The target is an AMED_5909 family protein from Actinokineospora: MKKVKEPRTLAEAHELLSPLCPGQDRPLAERLAFYRRSVQVYERIAEIDRAHHHEALYWVGRERAKAEEIEGRIRQQREVSGRVDSAG

The starting antibody Fv, with its heavy (HC) and light (LC) chains each numbered sequentially: VH: QVKLVQSGAEVKKPGASVKVSCKASGYTFTRYAHAWVRQAPGQGLEWIGEIFLKKGYTNYAQKFQGRATMTADTSTSTVYMELSSLRSEDTAVYYCARSTFKFGGMDVWGQGTTVTVSS VL: DIQMTQSPSSLSASVGDRVTITCQASQDIHGDVNWYQQKPGKAPKLLIYYTDRLASGVPSRFSGSGSGTDYTFTISSLQPEDIATYYCQQYGSFPFTFGGGTKVEIK

Predicted complex (target, then binder):
Amino acid sequence: MKKVKEPRTLAEAHELLSPLCPGQDRPLAERLAFYRRSVQVYERIAEIDRAHHHEALYWVGRERAKAEEIEGRIRQQREVSGRVDSAG
Amino acid sequence: QVKLVQSGAEVKKPGASVKVSCKASGYTFTRYAHAWVRQAPGQGLEWIGEIFLKKGYTNYAQKFQGRATMTADTSTSTVYMELSSLRSEDTAVYYCARSTFKFGGMDVWGQGTTVTVSS
Amino acid sequence: DIQMTQSPSSLSASVGDRVTITCQASQDIHGDVNWYQQKPGKAPKLLIYYTDRLASGVPSRFSGSGSGTDYTFTISSLQPEDIATYYCQQYGSFPFTFGGGTKVEIK
């Protein structure tokens, strides 16, 4: 099994993550896991690729916003399911 | 009331520079990115770039790199865009817009500033 | 740069018709697409962000969909006030780019 090479530049991070991004029709848990990983990758790039520090932080913010939106959807689904399950 | 108010129309000769201002009100200025978009007569929209006040840098489309300069003054909640070495093809309406940094949507737009470049 | 190919460039439809506009990106943009309405002499107005999210105050007859490189904007029942030019815009990569626009008219 090939090991995934850790990116060291912003460009390498984009090239690693873009093909791994799940489609919008994929399960919320799968999408959330991707965006959480994406945040971690860009956070590390911000510290390593100093010439692109601020641009990497831009991408951290965007990927975090997508993760937060998905987290909200998952909470909404659990709240609806909990109400249905507790109607006894 | 959330709004962006831009400076007035400009008429310039080729080779000159123009600086357009965009004053924000009704929201916390430093929490948003601000973008500049232009539209030549009868043409579509063209993104020039944006400034990230909280992040401390700018991004420009390659076409404008070296000619466009964006700055901001937080004490007056105003963003500026200066375009140098003007040509006739720079004739356009120039818009500033507030960008929701997280989803890249420009949700509040200024009224536009017409810049005319003619000899 | 990511090119956004928007079609059609113009269309005419009757009040009540379903109107469909498409944008194709030159590479996968992972749903990072917005749609704007621009009426003559006015600034653009954001209608849809992130593929299918309605902006605040936008009527529900407007919708978006798509994935990968192919995205669609729909007006379910065209109204007289929807006469405008519509633009897609990608934000998946810098620089952000717009489609060429679609002028919608009432016939």

All structures and outcomes here are computed predictions, and none has been tested experimentally.

## Mutant 1

What happens when LC tyrosine 91 to lysine is combined with LC phenylalanine 94 to leucine, both in CDR-L3?

Predicted binding is weaker, so the starting design stays. LC Tyr91 lies against target Arg62 and hydrogen bonds to it through the backbone, while LC Phe94 rests on target Tyr58 and Trp59. The mutant cannot be placed reliably on the target. Charge repulsion or lost aromatic packing could be responsible, but the pair does not separate them.

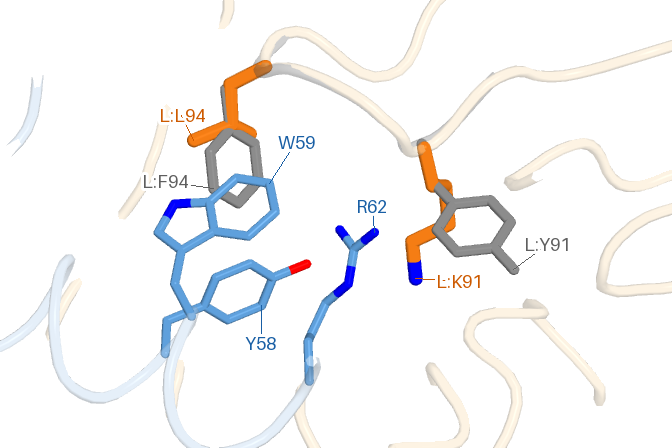
LC tyrosine 91 to lysine and phenylalanine 94 to leucine, overlaid on the earlier pose, with old side chains gray, new ones orange, and target Tyr58, Trp59 and Arg62 blue. Dashes in these pictures mark polar contacts in a single prediction; some don't hold up in repeat predictions, and the text doesn't count them.

## Mutant 2

How does LC arginine 53 to lysine, in CDR-L2, fare?

It is predicted to be neutral and is not kept. The arginine forms a salt bridge with target Glu69 but sits near the positive target Arg73. Lysine preserves the bridge without that close approach, while LC His30 loses its hydrogen bond to the backbone of target Ser18.

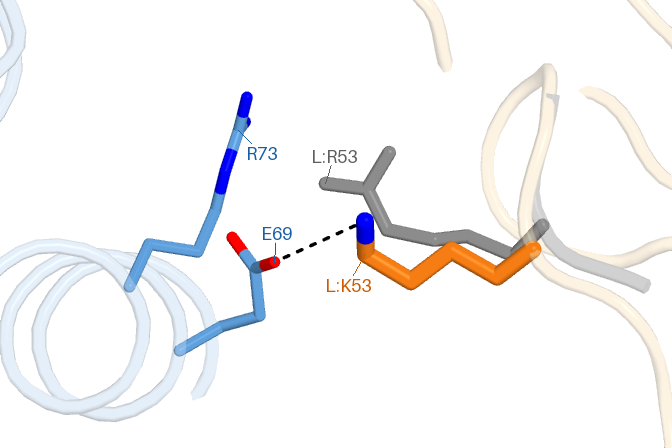
LC arginine 53 to lysine, with target Glu69 and Arg73.

## Mutant 3

What follows from HC lysine 102 to leucine in CDR-H3, together with LC phenylalanine 96 to tyrosine in CDR-L3?

The pair is predicted to be deleterious and is dropped. HC Lys102 leans on target Ala65, and LC Phe96 only grazes target Tyr58 and Arg62. With no dependable model of the mutant complex, the contacts do not reveal the cause.

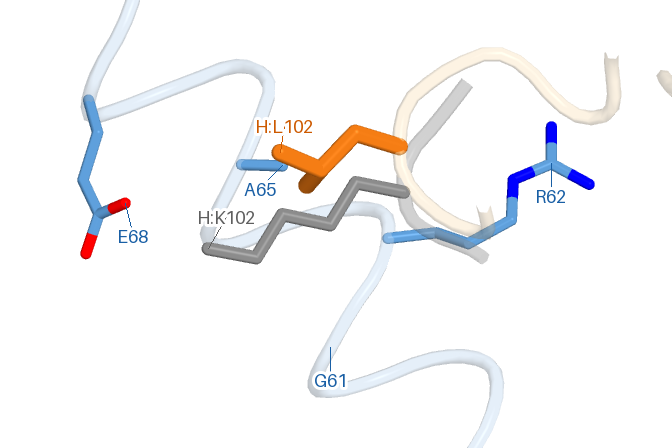
HC lysine 102 to leucine, overlaid on the earlier pose, with target Gly61, Arg62, Ala65 and Glu68.

## Mutant 4

What does LC arginine 53 to glutamine do?

Predicted binding is essentially unchanged, and arginine stays. Glutamine gives up the salt bridge to target Glu69 and finds no lasting contact. The bridge may be worth little overall, perhaps because repulsion from target Arg73 offsets it.

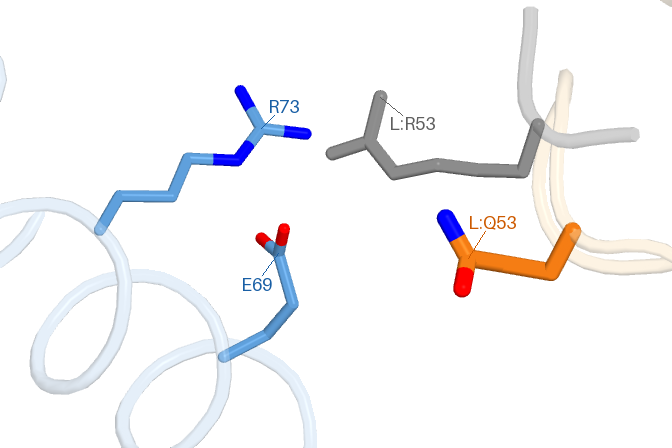
LC arginine 53 to glutamine, with target Glu69 and Arg73.

## Mutant 5

How do HC phenylalanine 103 to tyrosine in CDR-H3 and LC glycine 31 to aspartate in CDR-L1 fare together?

Predicted binding is stronger, making this the best design so far. HC Phe103 touches target Ala65, whereas the tyrosine lies along target Lys66 and Glu69 and hydrogen bonds to the latter. LC Gly31 hardly reaches target Gln24, but aspartate nestles against it and forms a hydrogen bond. Either substitution, or both, could supply the gain.

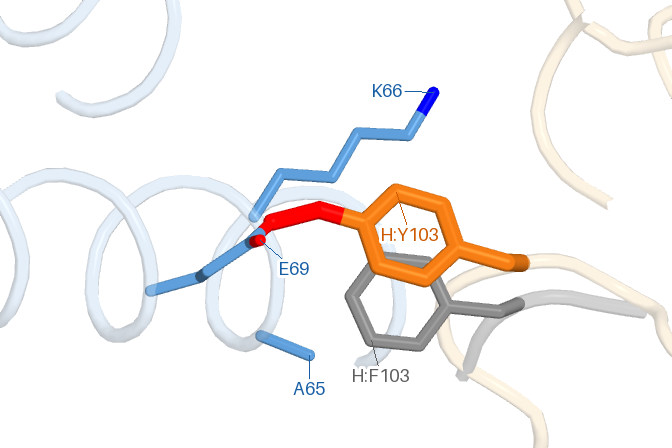
HC phenylalanine 103 to tyrosine, with target Ala65, Lys66 and Glu69.

## Mutant 6

What is the effect of LC phenylalanine 94 to valine?

It is predicted to be strongly deleterious and is discarded. In the best design so far, the ring meets target Glu55 and Tyr58. Valine yields no trustworthy binding arrangement, plausibly because it is too short to cover that surface.

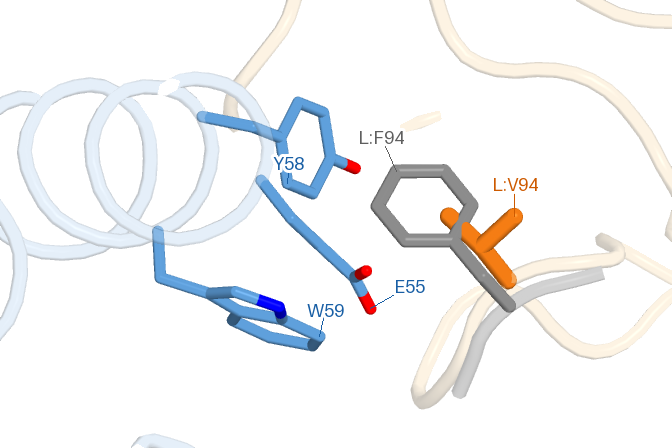
LC phenylalanine 94 to valine, overlaid on the earlier pose, with target Glu55, Tyr58 and Trp59.

## Mutant 7

How does the design respond to LC tyrosine 91 to arginine?

Predicted binding is much weaker, so tyrosine stays. Where tyrosine sits against target Arg62 with a backbone hydrogen bond, arginine leaves the complex uncertain. A long, positive side chain probably suits this positive neighbor poorly.

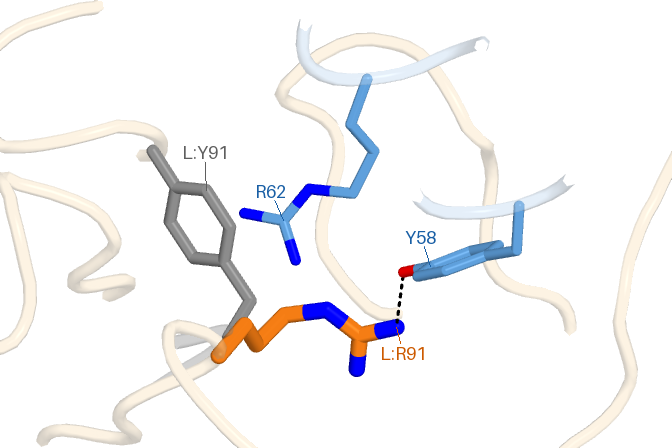
LC tyrosine 91 to arginine, with target Tyr58 and Arg62.

## Mutant 8

What about LC tyrosine 91 to serine?

This substitution is predicted to be beneficial and is carried forward. Serine loses the ring's packing against target Arg62 but retains the backbone hydrogen bond. The ring thus appears dispensable, and a small, uncharged side chain may leave that arginine more room.

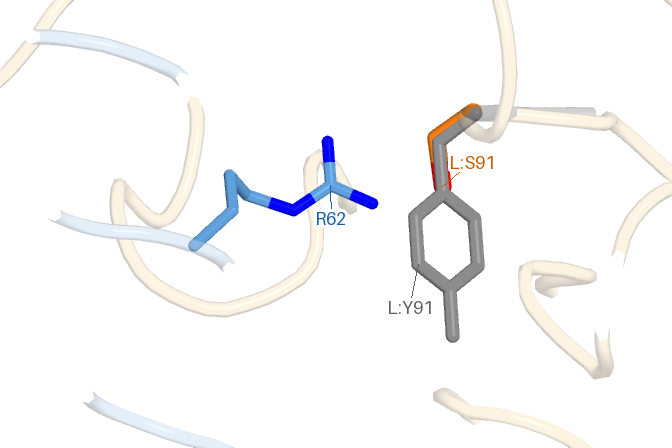
LC tyrosine 91 to serine, with target Arg62.

## Mutant 9

What comes of HC tyrosine 103 to proline?

Predicted binding is far weaker, and the mutant is set aside. In the best design so far, HC Tyr103 hydrogen bonds to target Glu69 and, through the backbone, to target Arg62. The proline mutant has no reliable placement. Proline lacks both the hydroxyl and a backbone NH, and may also distort the loop.

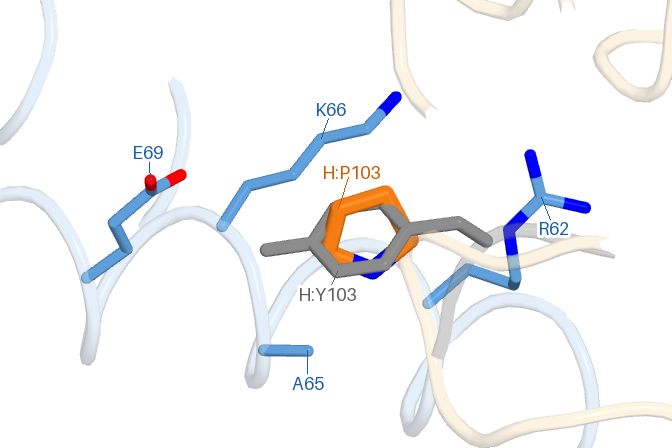
HC tyrosine 103 to proline, overlaid on the earlier pose, with target Arg62, Ala65, Lys66 and Glu69.

## Mutant 10

How does LC phenylalanine 94 to tyrosine turn out?

It is predicted to be highly deleterious and is not kept. Phenylalanine now contacts target Glu55, Tyr58 and Trp59, and with tyrosine no convincing complex emerges. The only difference is a hydroxyl, which suggests that the site lacks room or a polar partner for it.

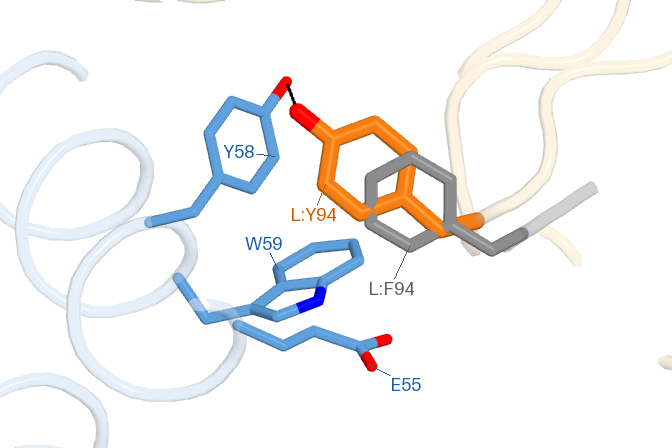
LC phenylalanine 94 to tyrosine, with target Glu55, Tyr58 and Trp59.

## Mutant 11

What results from HC glycine 104 to methionine in CDR-H3, plus LC tyrosine 50 to proline in CDR-L2?

Together they make predicted binding much weaker, and both are dropped. HC Gly104 brushes target Tyr58 and Arg62, while LC Tyr50 rests against target Lys66. The mutant's position on the target is unresolved. Crowding by methionine and loss of the tyrosine ring are both possible causes.

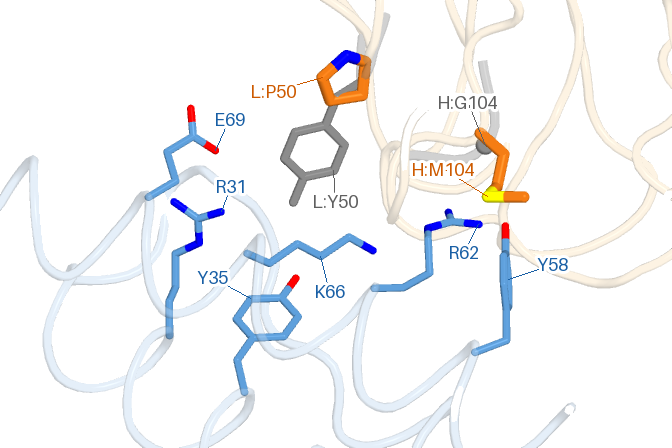
HC glycine 104 to methionine and LC tyrosine 50 to proline, overlaid on the earlier pose, with target residues including Tyr58, Arg62 and Lys66.

## Mutant 12

What does LC phenylalanine 94 to threonine do?

Predicted binding is far weaker, so phenylalanine remains. No credible complex is found once the ring against target Glu55, Tyr58 and Trp59 is gone. Together with the other replacements here, this points to a need for a flat, wholly nonpolar ring.

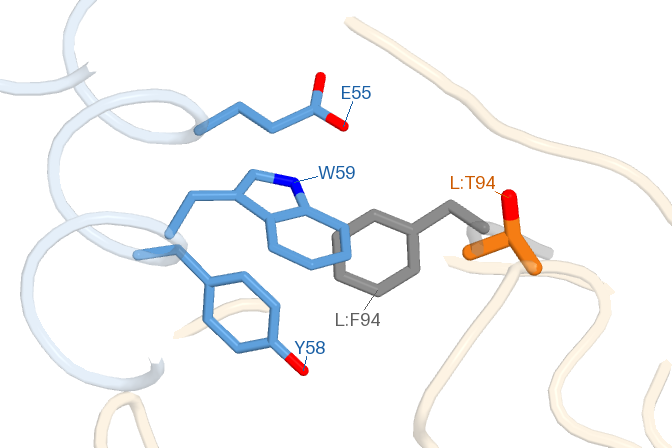
LC phenylalanine 94 to threonine, overlaid on the earlier pose, with target Glu55, Tyr58 and Trp59.

## Mutant 13

How does HC lysine 102 to glutamine fare?

It is predicted to be beneficial and joins the best design so far. Glutamine keeps the contact with target Ala65 but loses a backbone hydrogen bond to target Arg62, so the contacts do not explain the gain. Removing a positive charge near that arginine may help. Leucine also removes it in mutant 3, but is hydrophobic and comes with a second substitution.

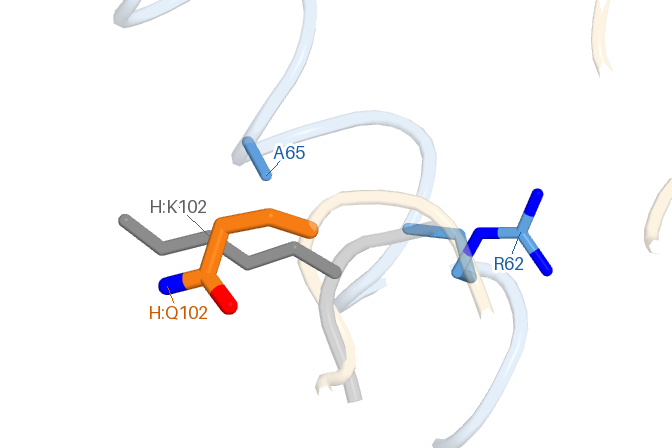
HC lysine 102 to glutamine, with target Arg62 and Ala65.

## Mutant 14

What is the effect of LC serine 91 to tryptophan?

Predicted binding is much weaker, and serine stays. Tryptophan keeps the backbone hydrogen bond to target Arg62 and presses against both that residue and target Lys66. The HC gains some packing too, but HC Phe52 leaves target Tyr58, HC Lys55 leaves target His54, and HC Tyr57 loses its hydrogen bond to target Glu55. The bulky ring seems to shift the interface at the expense of CDR-H2.

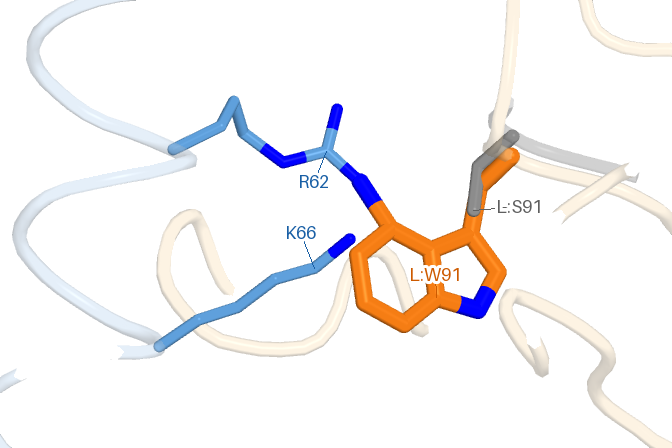
LC serine 91 to tryptophan, with target Arg62 and Lys66.

## Mutant 15

What happens with HC lysine 55 to tyrosine in CDR-H2, alongside HC phenylalanine 101 to proline in CDR-H3?

The pair is predicted to be neutral and is not adopted. HC Lys55 rests on target His54, whereas tyrosine makes a backbone hydrogen bond there and lies against target Leu57 and Tyr58. Proline gives up most of the contact between HC Phe101 and target Tyr58. HC Tyr57 also trades its hydrogen bond and packing with target Glu55 for contact with target Tyr58. Gains and losses may cancel.

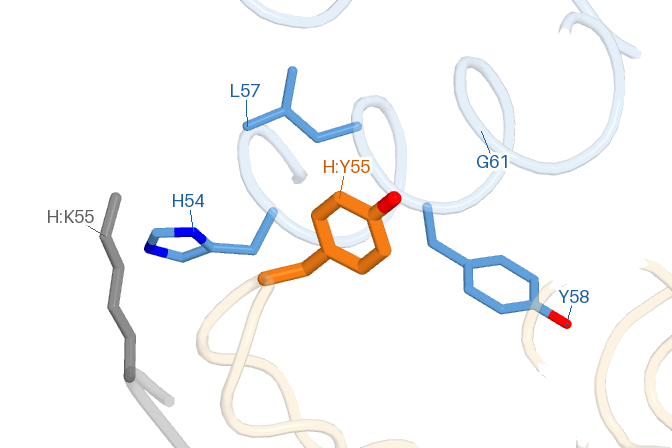
HC lysine 55 to tyrosine, with the old binder overlaid on the new pose, beside target His54, Leu57, Tyr58 and Gly61.

## What this target wants

The best design overall is mutant 13: VH: QVKLVQSGAEVKKPGASVKVSCKASGYTFTRYAHAWVRQAPGQGLEWIGEIFLKKGYTNYAQKFQGRATMTADTSTSTVYMELSSLRSEDTAVYYCARSTFQYGGMDVWGQGTTVTVSS VL: DIQMTQSPSSLSASVGDRVTITCQASQDIHDDVNWYQQKPGKAPKLLIYYTDRLASGVPSRFSGSGSGTDYTFTISSLQPEDIATYYCQQSGSFPFTFGGGTKVEIK

It carries HC lysine 102 to glutamine, HC phenylalanine 103 to tyrosine, LC glycine 31 to aspartate and LC tyrosine 91 to serine. Its predicted binding is much stronger than the starting design's, with moderate confidence in the modelled interface.

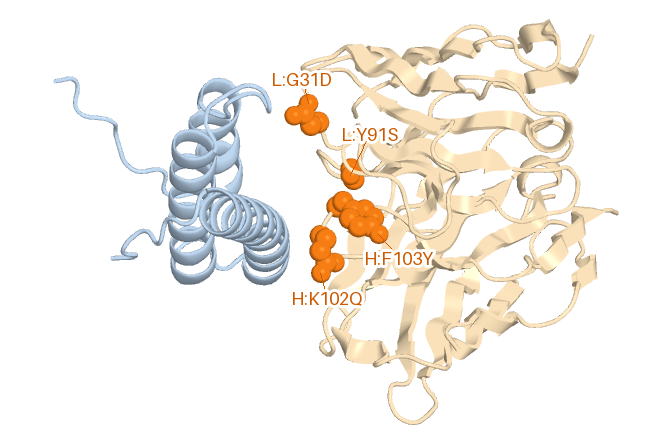
The final complex, with the target pale blue, the binder pale orange and the substituted side chains as orange spheres.

The predictions favor phenylalanine at LC 94, against target Glu55, Tyr58 and Trp59. HC Phe52, Lys55, Tyr57 and Phe101 add contacts across target His54, Glu55 and Tyr58. Around the positive target Arg62 and Lys66, where LC Asp32 forms salt bridges, they favor a small, uncharged residue at LC 91 and neutral, polar glutamine at HC 102.

LC Asp31 and HC Tyr103 are favored as a pair, although only the aspartate, bonded to target Gln24, retains a clear contact in the final model. LC His30 holds target Ser18 and Cys21, and LC 53 tolerates lysine or glutamine.

The predictions argue against smaller or hydroxyl-bearing residues at LC 94, positive charge or tryptophan at LC 91, proline at HC 103, and the combination of HC Met104 with LC Pro50.